Nanobody design against an Actinomycetes DUF4873 domain-containing protein

Target sequence, possibly one domain of the protein: MSTPTVTEAQHEPGEAYDGVAQVLGLADAPVPVVVRLRGAFQPIDGRFHWYGRIVANDVLAAQVSSGAAVTLETAHGVAEGKLSDIDLWGRYRISGVGRPPF

Starting nanobody, numbered sequentially rather than by an antibody scheme: EVQLVESGGGLVQAGGSLRLFCAASGFTFSHYLMAWLRQAPGKRREWVAYIFPLGSTRYADSVRDRFTISRDNAKNTVSLQMNSLKPEDTAIYFCAAQRPTPGLIFRIDNPNIHWGQGTQVTVSS

Modelled complex:
């Protein structure tokens, strides 16, 4: 078994964030995770969208189902998101609309 | 048992400053969303400021740039620095704690919010 390694954090405000975060609102304790996030304005609905992936995390995988609403906090912000599409390696997709958590 | 105890309220002249403190016990402080709310006479309780576990903050428009919320996870305290105070800021200020549950953050009707007893702030002209 190998786990992807995040070798450095990158932050372009509102455009991209690669780094550590905490998933809040699932259990009593925050779940520390590593995320790779992007954001873009979508002209069709006139709203900002952010999305990305959560590096495989056994604690998170034990607590969630697809479609769960969570709060995601990074050092740069906080927002509600929705978890989806867990793959065979335990990586969730996460997405939200509006002000991003980066 | 969850306890939130506010202090630092009082009488201050318009344009002045005041710092509120809230001491928390009975829960794992670093896991909780902390907030200040206020209630003026004859008005509904309203959110003033929130601070999330990693320090992300949100402010009501009426206090942005004048008030600063901060937390000390080592001392289990949250504070509210209030500058450039106006008579409209007169209210009972409440410390609050909740888990940061999606969909219930910023909702005063969330039944899982823990409240302090409040501290009076009076701003005279």
């Amino acid at each position: 078994m190998s786990t992807p390694t995040v070798t450095e954090a990158q932050h372009e405000p509102g455009e991209a964030y690669d780094g550590v975060a905490q998933v809040l609102g699932l259990a009593d304790a925050p779940v520390p995770v590593v995320v790779r996030l992007r954001g873009a304005f979508q002209p069709i609905d006139g709203r900002f969208h952010w999305y990305g992936r959560i590096v495989a995390n056994d604690v998170l995988a034990a607590q969630v189902s697809s479609g769960a609403a969570v709060t995601l906090e990074t050092a740069h912000g906080v927002a509600e998101g929705k978890l989806s599409d867990i793959d065979l390696w335990g990586r969730y997709r996460i997405s939200g609309v509006g002000r991003p958590p980066f | 048992e969850v306890q939130l105890v506010e202090s630092g309220g009082g009488l201050v002249q318009a344009g002045g400053s005041l710092r509120l403190f809230c001491a928390a016990s009975g829960f794992t402080f670093s896991h909780y969303l902390m907030a200040w709310l206020r209630q003026a006479p004859g008005k509904r309780r309203e959110w003033v400021a929130y601070i999330f576990p990693l320090g992300s903050t949100r402010y009501a428009d009426s206090v942005r740039d004048r008030f600063t919320i901060s937390r000390d996870n080592a001392k289990n305290t949250v504070s509210l620095q209030m500058n450039s105070l106006k008579p409209e800021d007169t209210a009972i200020y409440f410390c609050a704690a909740q888990r940061p549950t999606p969909g219930l953050i910023f909702r005063i009707d969330n039944p899982n919010i823990h409240w302090g007893q409040g501290t009076q702030v009076t701003v005279s002209s």

The site lay across the target's strands and neighboring loops, mixing nonpolar residues such as L24 and V78 with acidic D28, E73 and E80. In the starting binder, H31 of CDR1 met the target's D28 to P30 loop. In CDR2, F52 and P53 rested on target V78 and L24, while the backbone of residues 54 to 56 hydrogen-bonded to target E73. CDR3 formed a salt bridge from R99 to target D28 and extended over target A69 to T71 and E80. All structures and binding effects here were computed rather than measured, so read them as predictions.

1. With I113T, the binder's predicted association with the target seemed to improve. Neither side chain at this CDR3 position made a lasting target contact, suggesting an indirect effect. Binder R99 gained a hydrogen bond to the target's D28 backbone, and L104 settled on target V78 and A79, while S56 and P100 lost some interactions. The variant became the parent sequence, the best design so far and the basis for further mutation.

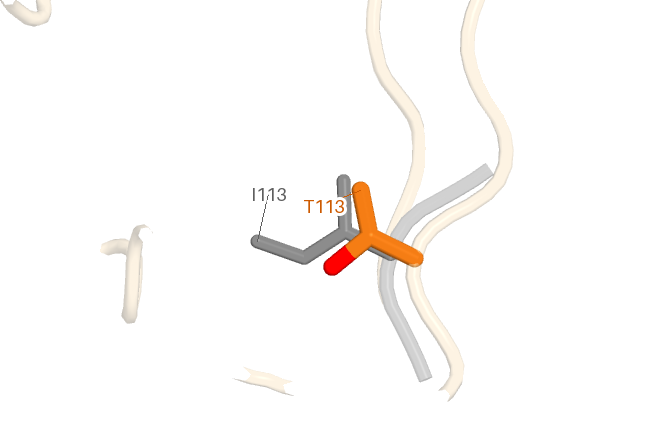
I113T, with the old side chain gray and the new one orange; target residues, blue in close-ups, are too distant to appear. Dashes in these pictures mark polar contacts in a single prediction; the discussion ignores those that don't recur across predictions.

2. With H31V/L54S in place, the modeled binder appeared to fall far short of the parent sequence. H31 had rested on target A29 and P30, and L54 on target Q22, E73 and T74. Shrinking both side chains may have removed useful packing, but the variant could not be placed reliably.

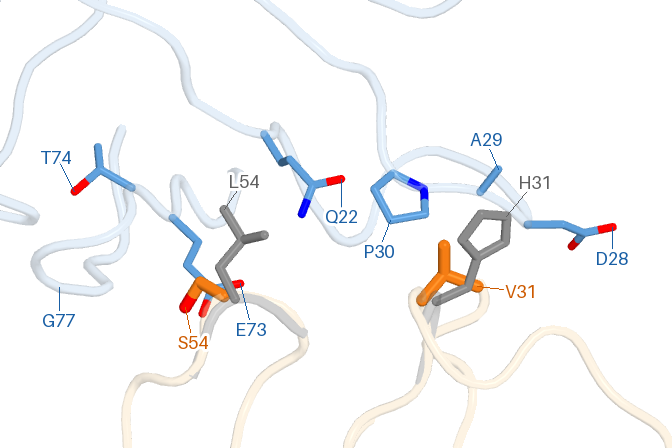
H31V/L54S overlaid on the earlier pose, near target Q22, A29, P30 and E73.

3. Against the parent sequence, L54N/G55V likely lost heavily on predicted binding. Both original residues had hydrogen-bonded to target E73 through their backbones. Asparagine is more polar than leucine, and valine restricts backbone shapes open to glycine, so either could have disturbed CDR2. The new contacts remained uncertain.

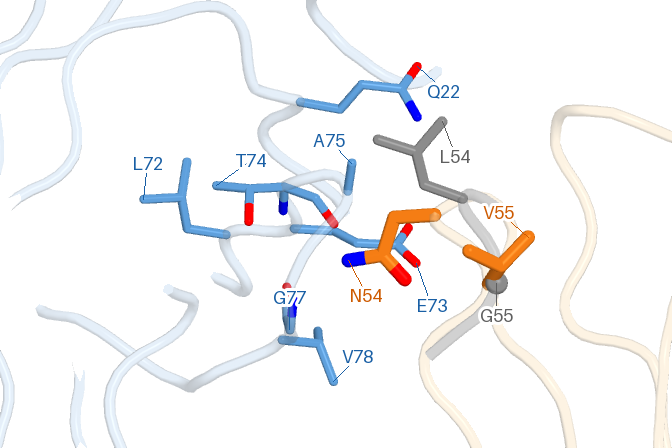
L54N/G55V overlaid on the earlier pose, near target Q22, E73 and T74.

4. In models of the complex, S56K/T101Q bound far less favorably than the parent sequence. S56 had fitted against target G77 and V78, with hydrogen bonds to E73 and V78, while T101 in CDR3 grazed target G25 and T71. No dependable arrangement emerged, so crowding by the longer side chains was only a possible explanation.

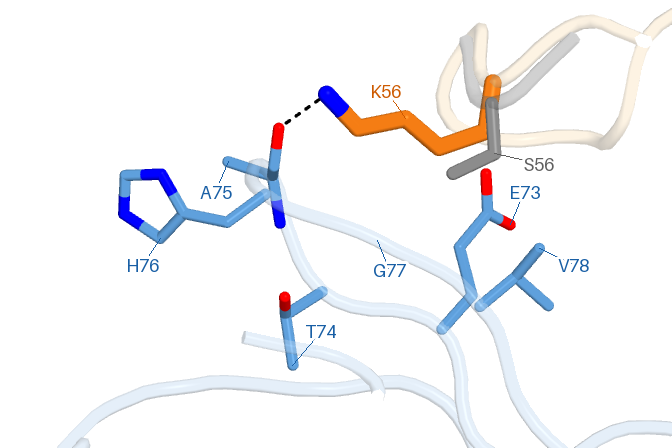
S56K beside target E73, G77 and V78.

5. With H31V/T101Y, the computed association seemed to deteriorate sharply. V31 kept histidine's contact with target P30 but lost A29. Y101, despite its large ring, only brushed target G25 and T71, as threonine had. Reduced CDR1 packing or unhelpful bulk in CDR3 could have contributed.

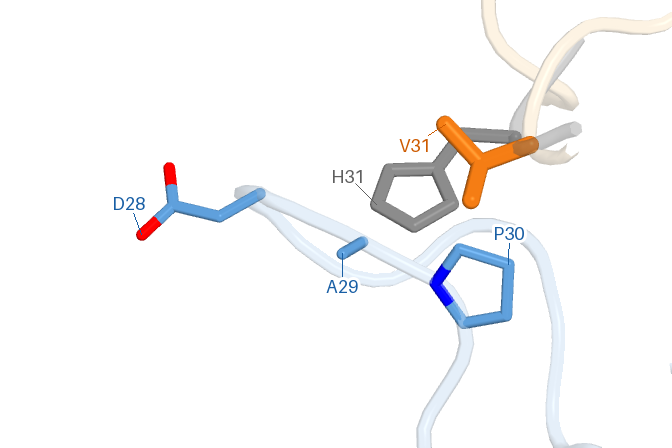
H31V beside target D28, A29 and P30.

6. With H31Y/L54H in place, the binder was predicted to underperform the parent sequence by a wide margin. The mutations enlarged the ring that had faced target A29 and P30 and put a polar ring where leucine had met target Q22, E73 and T74. Either might have fitted poorly, but the modeled complex was too uncertain to tell.

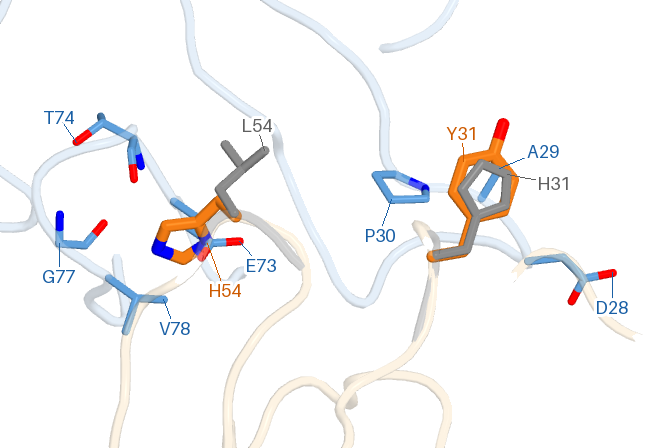
H31Y/L54H overlaid on the earlier pose, near target A29, P30, E73 and T74.

7. Against the parent sequence, T101P/L104F likely lost badly on computed binding. In CDR3, F104 covered target V78 and A79, as leucine had. Position 101 went from a glancing contact to a backbone hydrogen bond with target T71, and binder P102 gained one too. S56 added a bond to target E73, while R99 lost its bond to target D28. These contacts did not explain so large a decline.

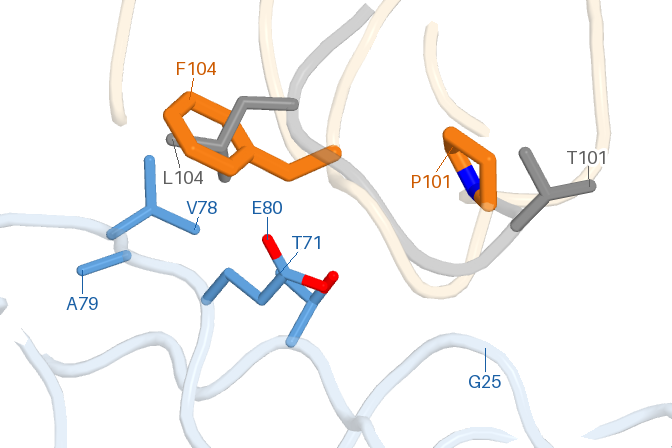
T101P/L104F beside target G25, T71, V78 and A79.

8. In the modeled complex, P102Y/I105T bound more favorably than the parent sequence. The parent's P102 had packed only against target G25, whereas Y102 lay on target A69 and V70. Position 105 had no persistent contact in either design, and binder R99 lost its hydrogen bond to target D28. A broad ring plausibly suited those small nonpolar residues, though I105T may have helped indirectly. Both mutations were carried forward.

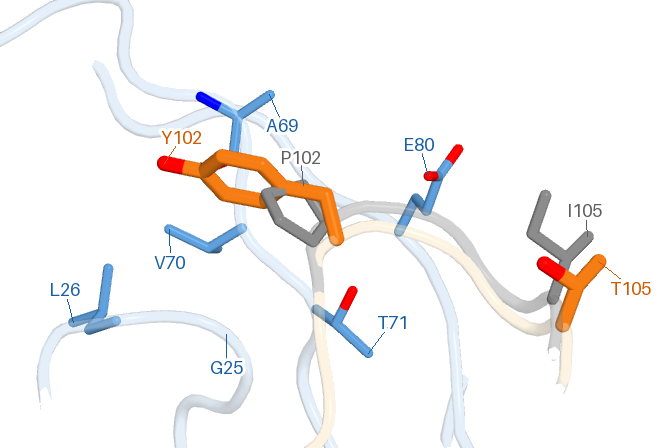
P102Y/I105T beside target G25, A69, V70 and E80.

9. With S56Y/R99K, the predicted association seemed to weaken greatly. Y56 retained serine's contacts and also reached target H76, but K99 only skimmed target D28, against which arginine had packed. Binder L54 and L104 picked up target A21 and T71, respectively. The looser contact with the acidic residue, or the cost of accommodating tyrosine, may have outweighed these additions.

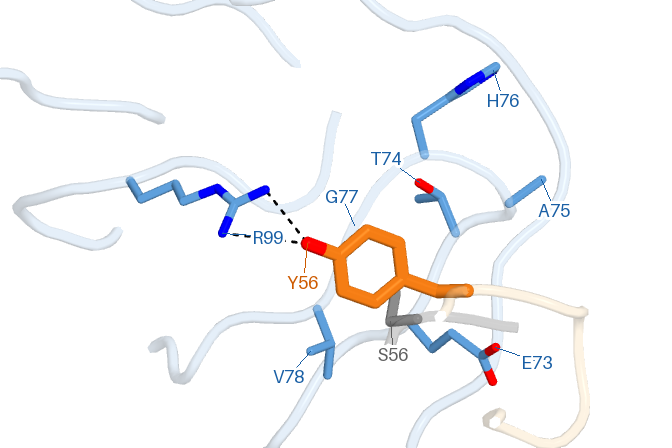
S56Y beside target E73, H76, G77 and V78.

10. With F52G/L54M in place, the modeled binder appeared much weaker than the parent sequence. F52 had covered target V78, and L54 had lain against target Q22, E73 and T74. The variant had no trustworthy placement. Removing an aromatic ring and exchanging leucine for flexible methionine might each have loosened CDR2.

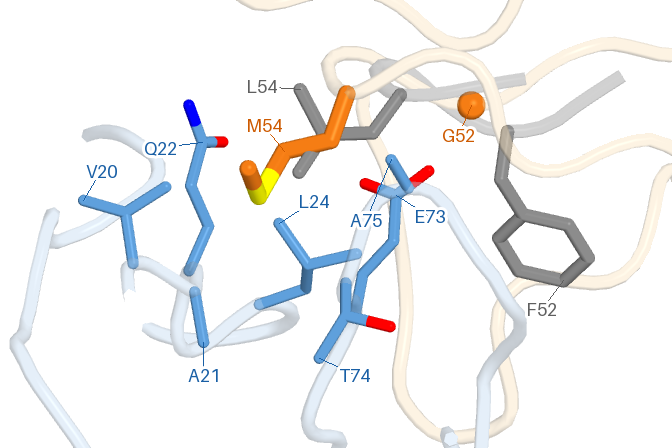
F52G/L54M beside target Q22, L24, E73 and T74.

11. Against the parent sequence, L54Y/Y102T was expected to lose heavily on binding. Y54 kept leucine's interactions and added target A21. T102 held target A69 and gained a backbone hydrogen bond to T71, but no longer reached V70. Binder S56 and R99 also gained hydrogen bonds. Losing the ring at 102 or fitting one at 54 may have cost more than these bonds returned.

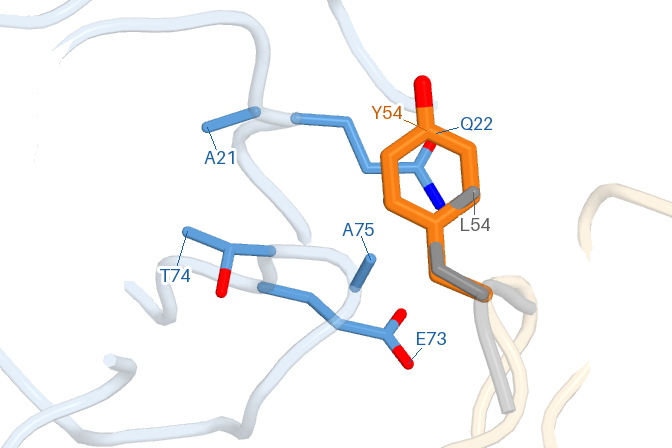
L54Y beside target A21, Q22, E73 and T74.

12. In the computed complex, H31Y bound far less favorably than the parent sequence. Histidine had contacted target P30, tyrosine contacted both A29 and P30, and binder R99 regained its hydrogen bond to target D28. The contacts offered no explanation, but this mutation stood alone, so the penalty belonged to it. Touching more of the target did not ensure better predicted binding.

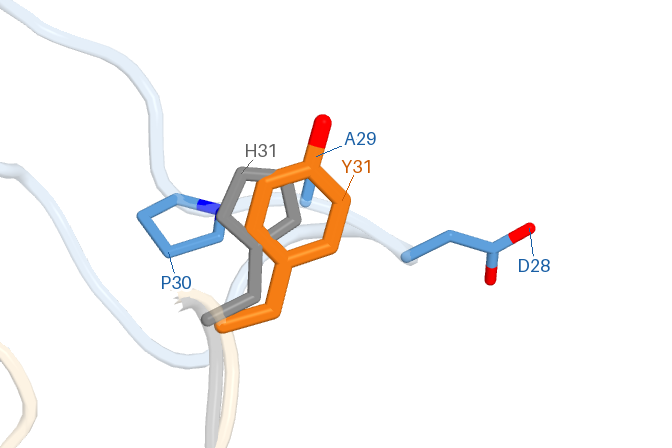
H31Y beside target D28, A29 and P30.

13. With P100V/Y102S, the modeled association seemed to deteriorate. V100 preserved proline's packing against target L24. S102 gave up tyrosine's contacts with target A69 and V70 and only grazed G25 and E80. Lost aromatic packing was a reasonable explanation, although removing proline could also have relaxed the shape of CDR3.

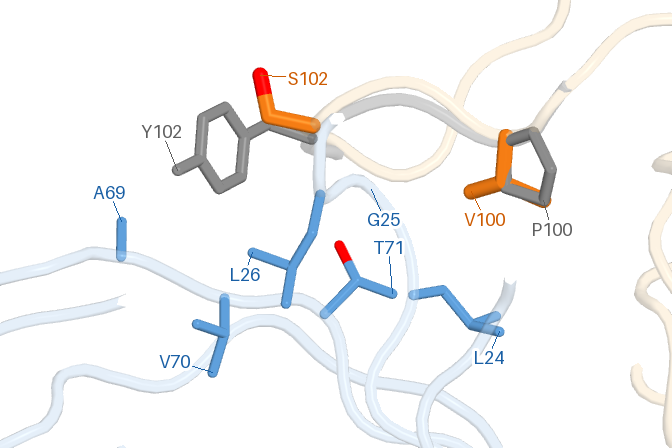
P100V/Y102S beside target L24, G25, A69 and V70.

14. With T101A/N110D in place, the binder was predicted to outbind the parent sequence. A101 touched target G25 and T71 as lightly as threonine had, and position 110 in CDR3 made no steady contact before or after. Binder R99 recovered its hydrogen bond to the target's D28 backbone. The smaller side chain or the new charge may have adjusted the loop, and both mutations joined the parent sequence.

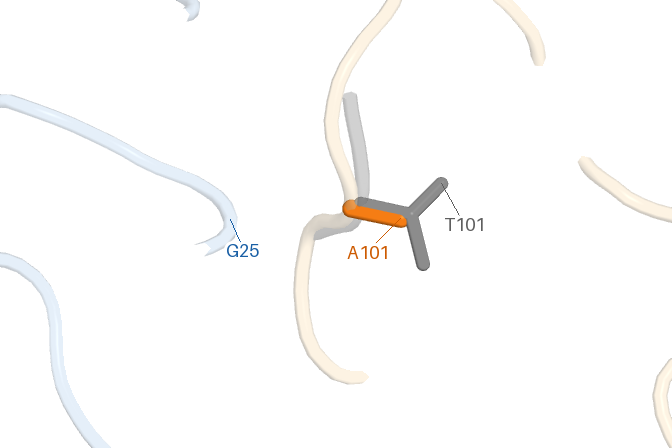
T101A beside target G25.

15. Against the parent sequence, S56R/L104I likely lost by a wide margin on predicted binding. R56 kept serine's contacts, spread over target E73, A75 and H76, and hydrogen-bonded to the A75 backbone. I104 retained target V78 and A79 but lost E80. Confining a long arginine may have been costly despite the nearby negative charge, or isoleucine's branching may have fitted less well.

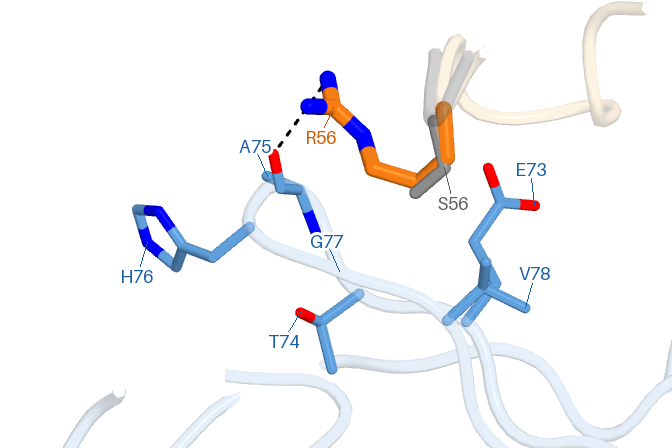
S56R beside target E73, A75, H76 and V78.

16. In models of the complex, P53K/Y102H bound much less favorably than the parent sequence. P53 had rested on target L24, while Y102 by then packed against target A69, V70 and E80 and hydrogen-bonded to E80. The variant's contacts could not be established. A charge facing leucine and a shorter ring at 102 were both plausible liabilities.

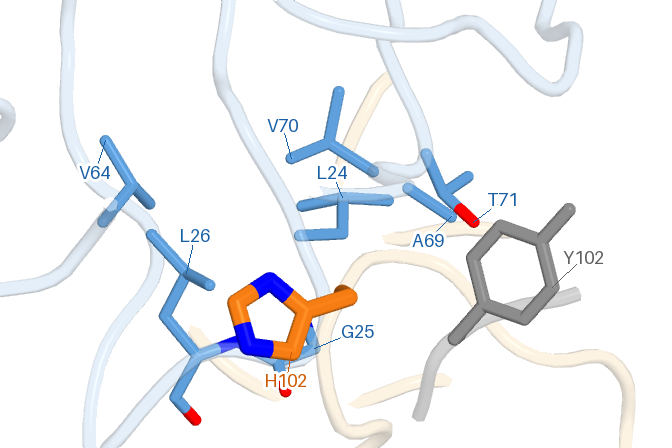
Y102H overlaid on the earlier pose, near target G25, A69 and V70.

The best design came from trial 14. It carried T101A/P102Y/I105T/N110D/I113T, had a confidently modeled interface, and was predicted to bind far better than the starting nanobody.

Final sequence: EVQLVESGGGLVQAGGSLRLFCAASGFTFSHYLMAWLRQAPGKRREWVAYIFPLGSTRYADSVRDRFTISRDNAKNTVSLQMNSLKPEDTAIYFCAAQRPAYGLTFRIDDPNTHWGQGTQVTVSS

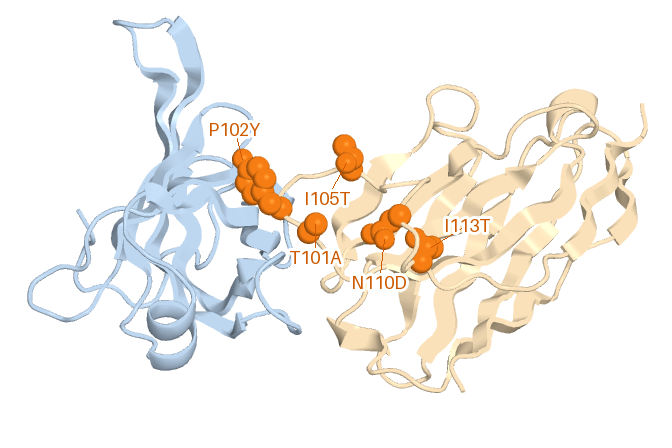
The final complex, with the target pale blue, the binder pale orange and the side chains changed from the start shown as orange spheres.

For this target, the predictions favored keeping CDR2 intact: aromatic F52 and compact P53 over the nonpolar surface of target L24 and V78, leucine at 54 against target Q22, E73 and T74, and small G55 and S56 with their backbones bonded to target E73. In CDR1, they favored histidine at 31 beside target A29 and P30.

In CDR3, the preferred design placed arginine at 99 against target D28, proline at 100 on target L24, and the G103 backbone at target T71. Tyrosine at 102 supplied a ring for target A69 and V70 and a hydrogen bond to E80, while leucine at 104 covered target V78 to E80. A small residue at 101 and polar ones at 105, 110 and 113 accompanied the gains with little or no target contact, though only I113T was tested alone.

The predictions argued most directly against tyrosine at 31. They also discouraged replacing L54, enlarging S56, shrinking Y102 or reshaping L104, although those lessons came from paired mutations that left the individual effects unresolved.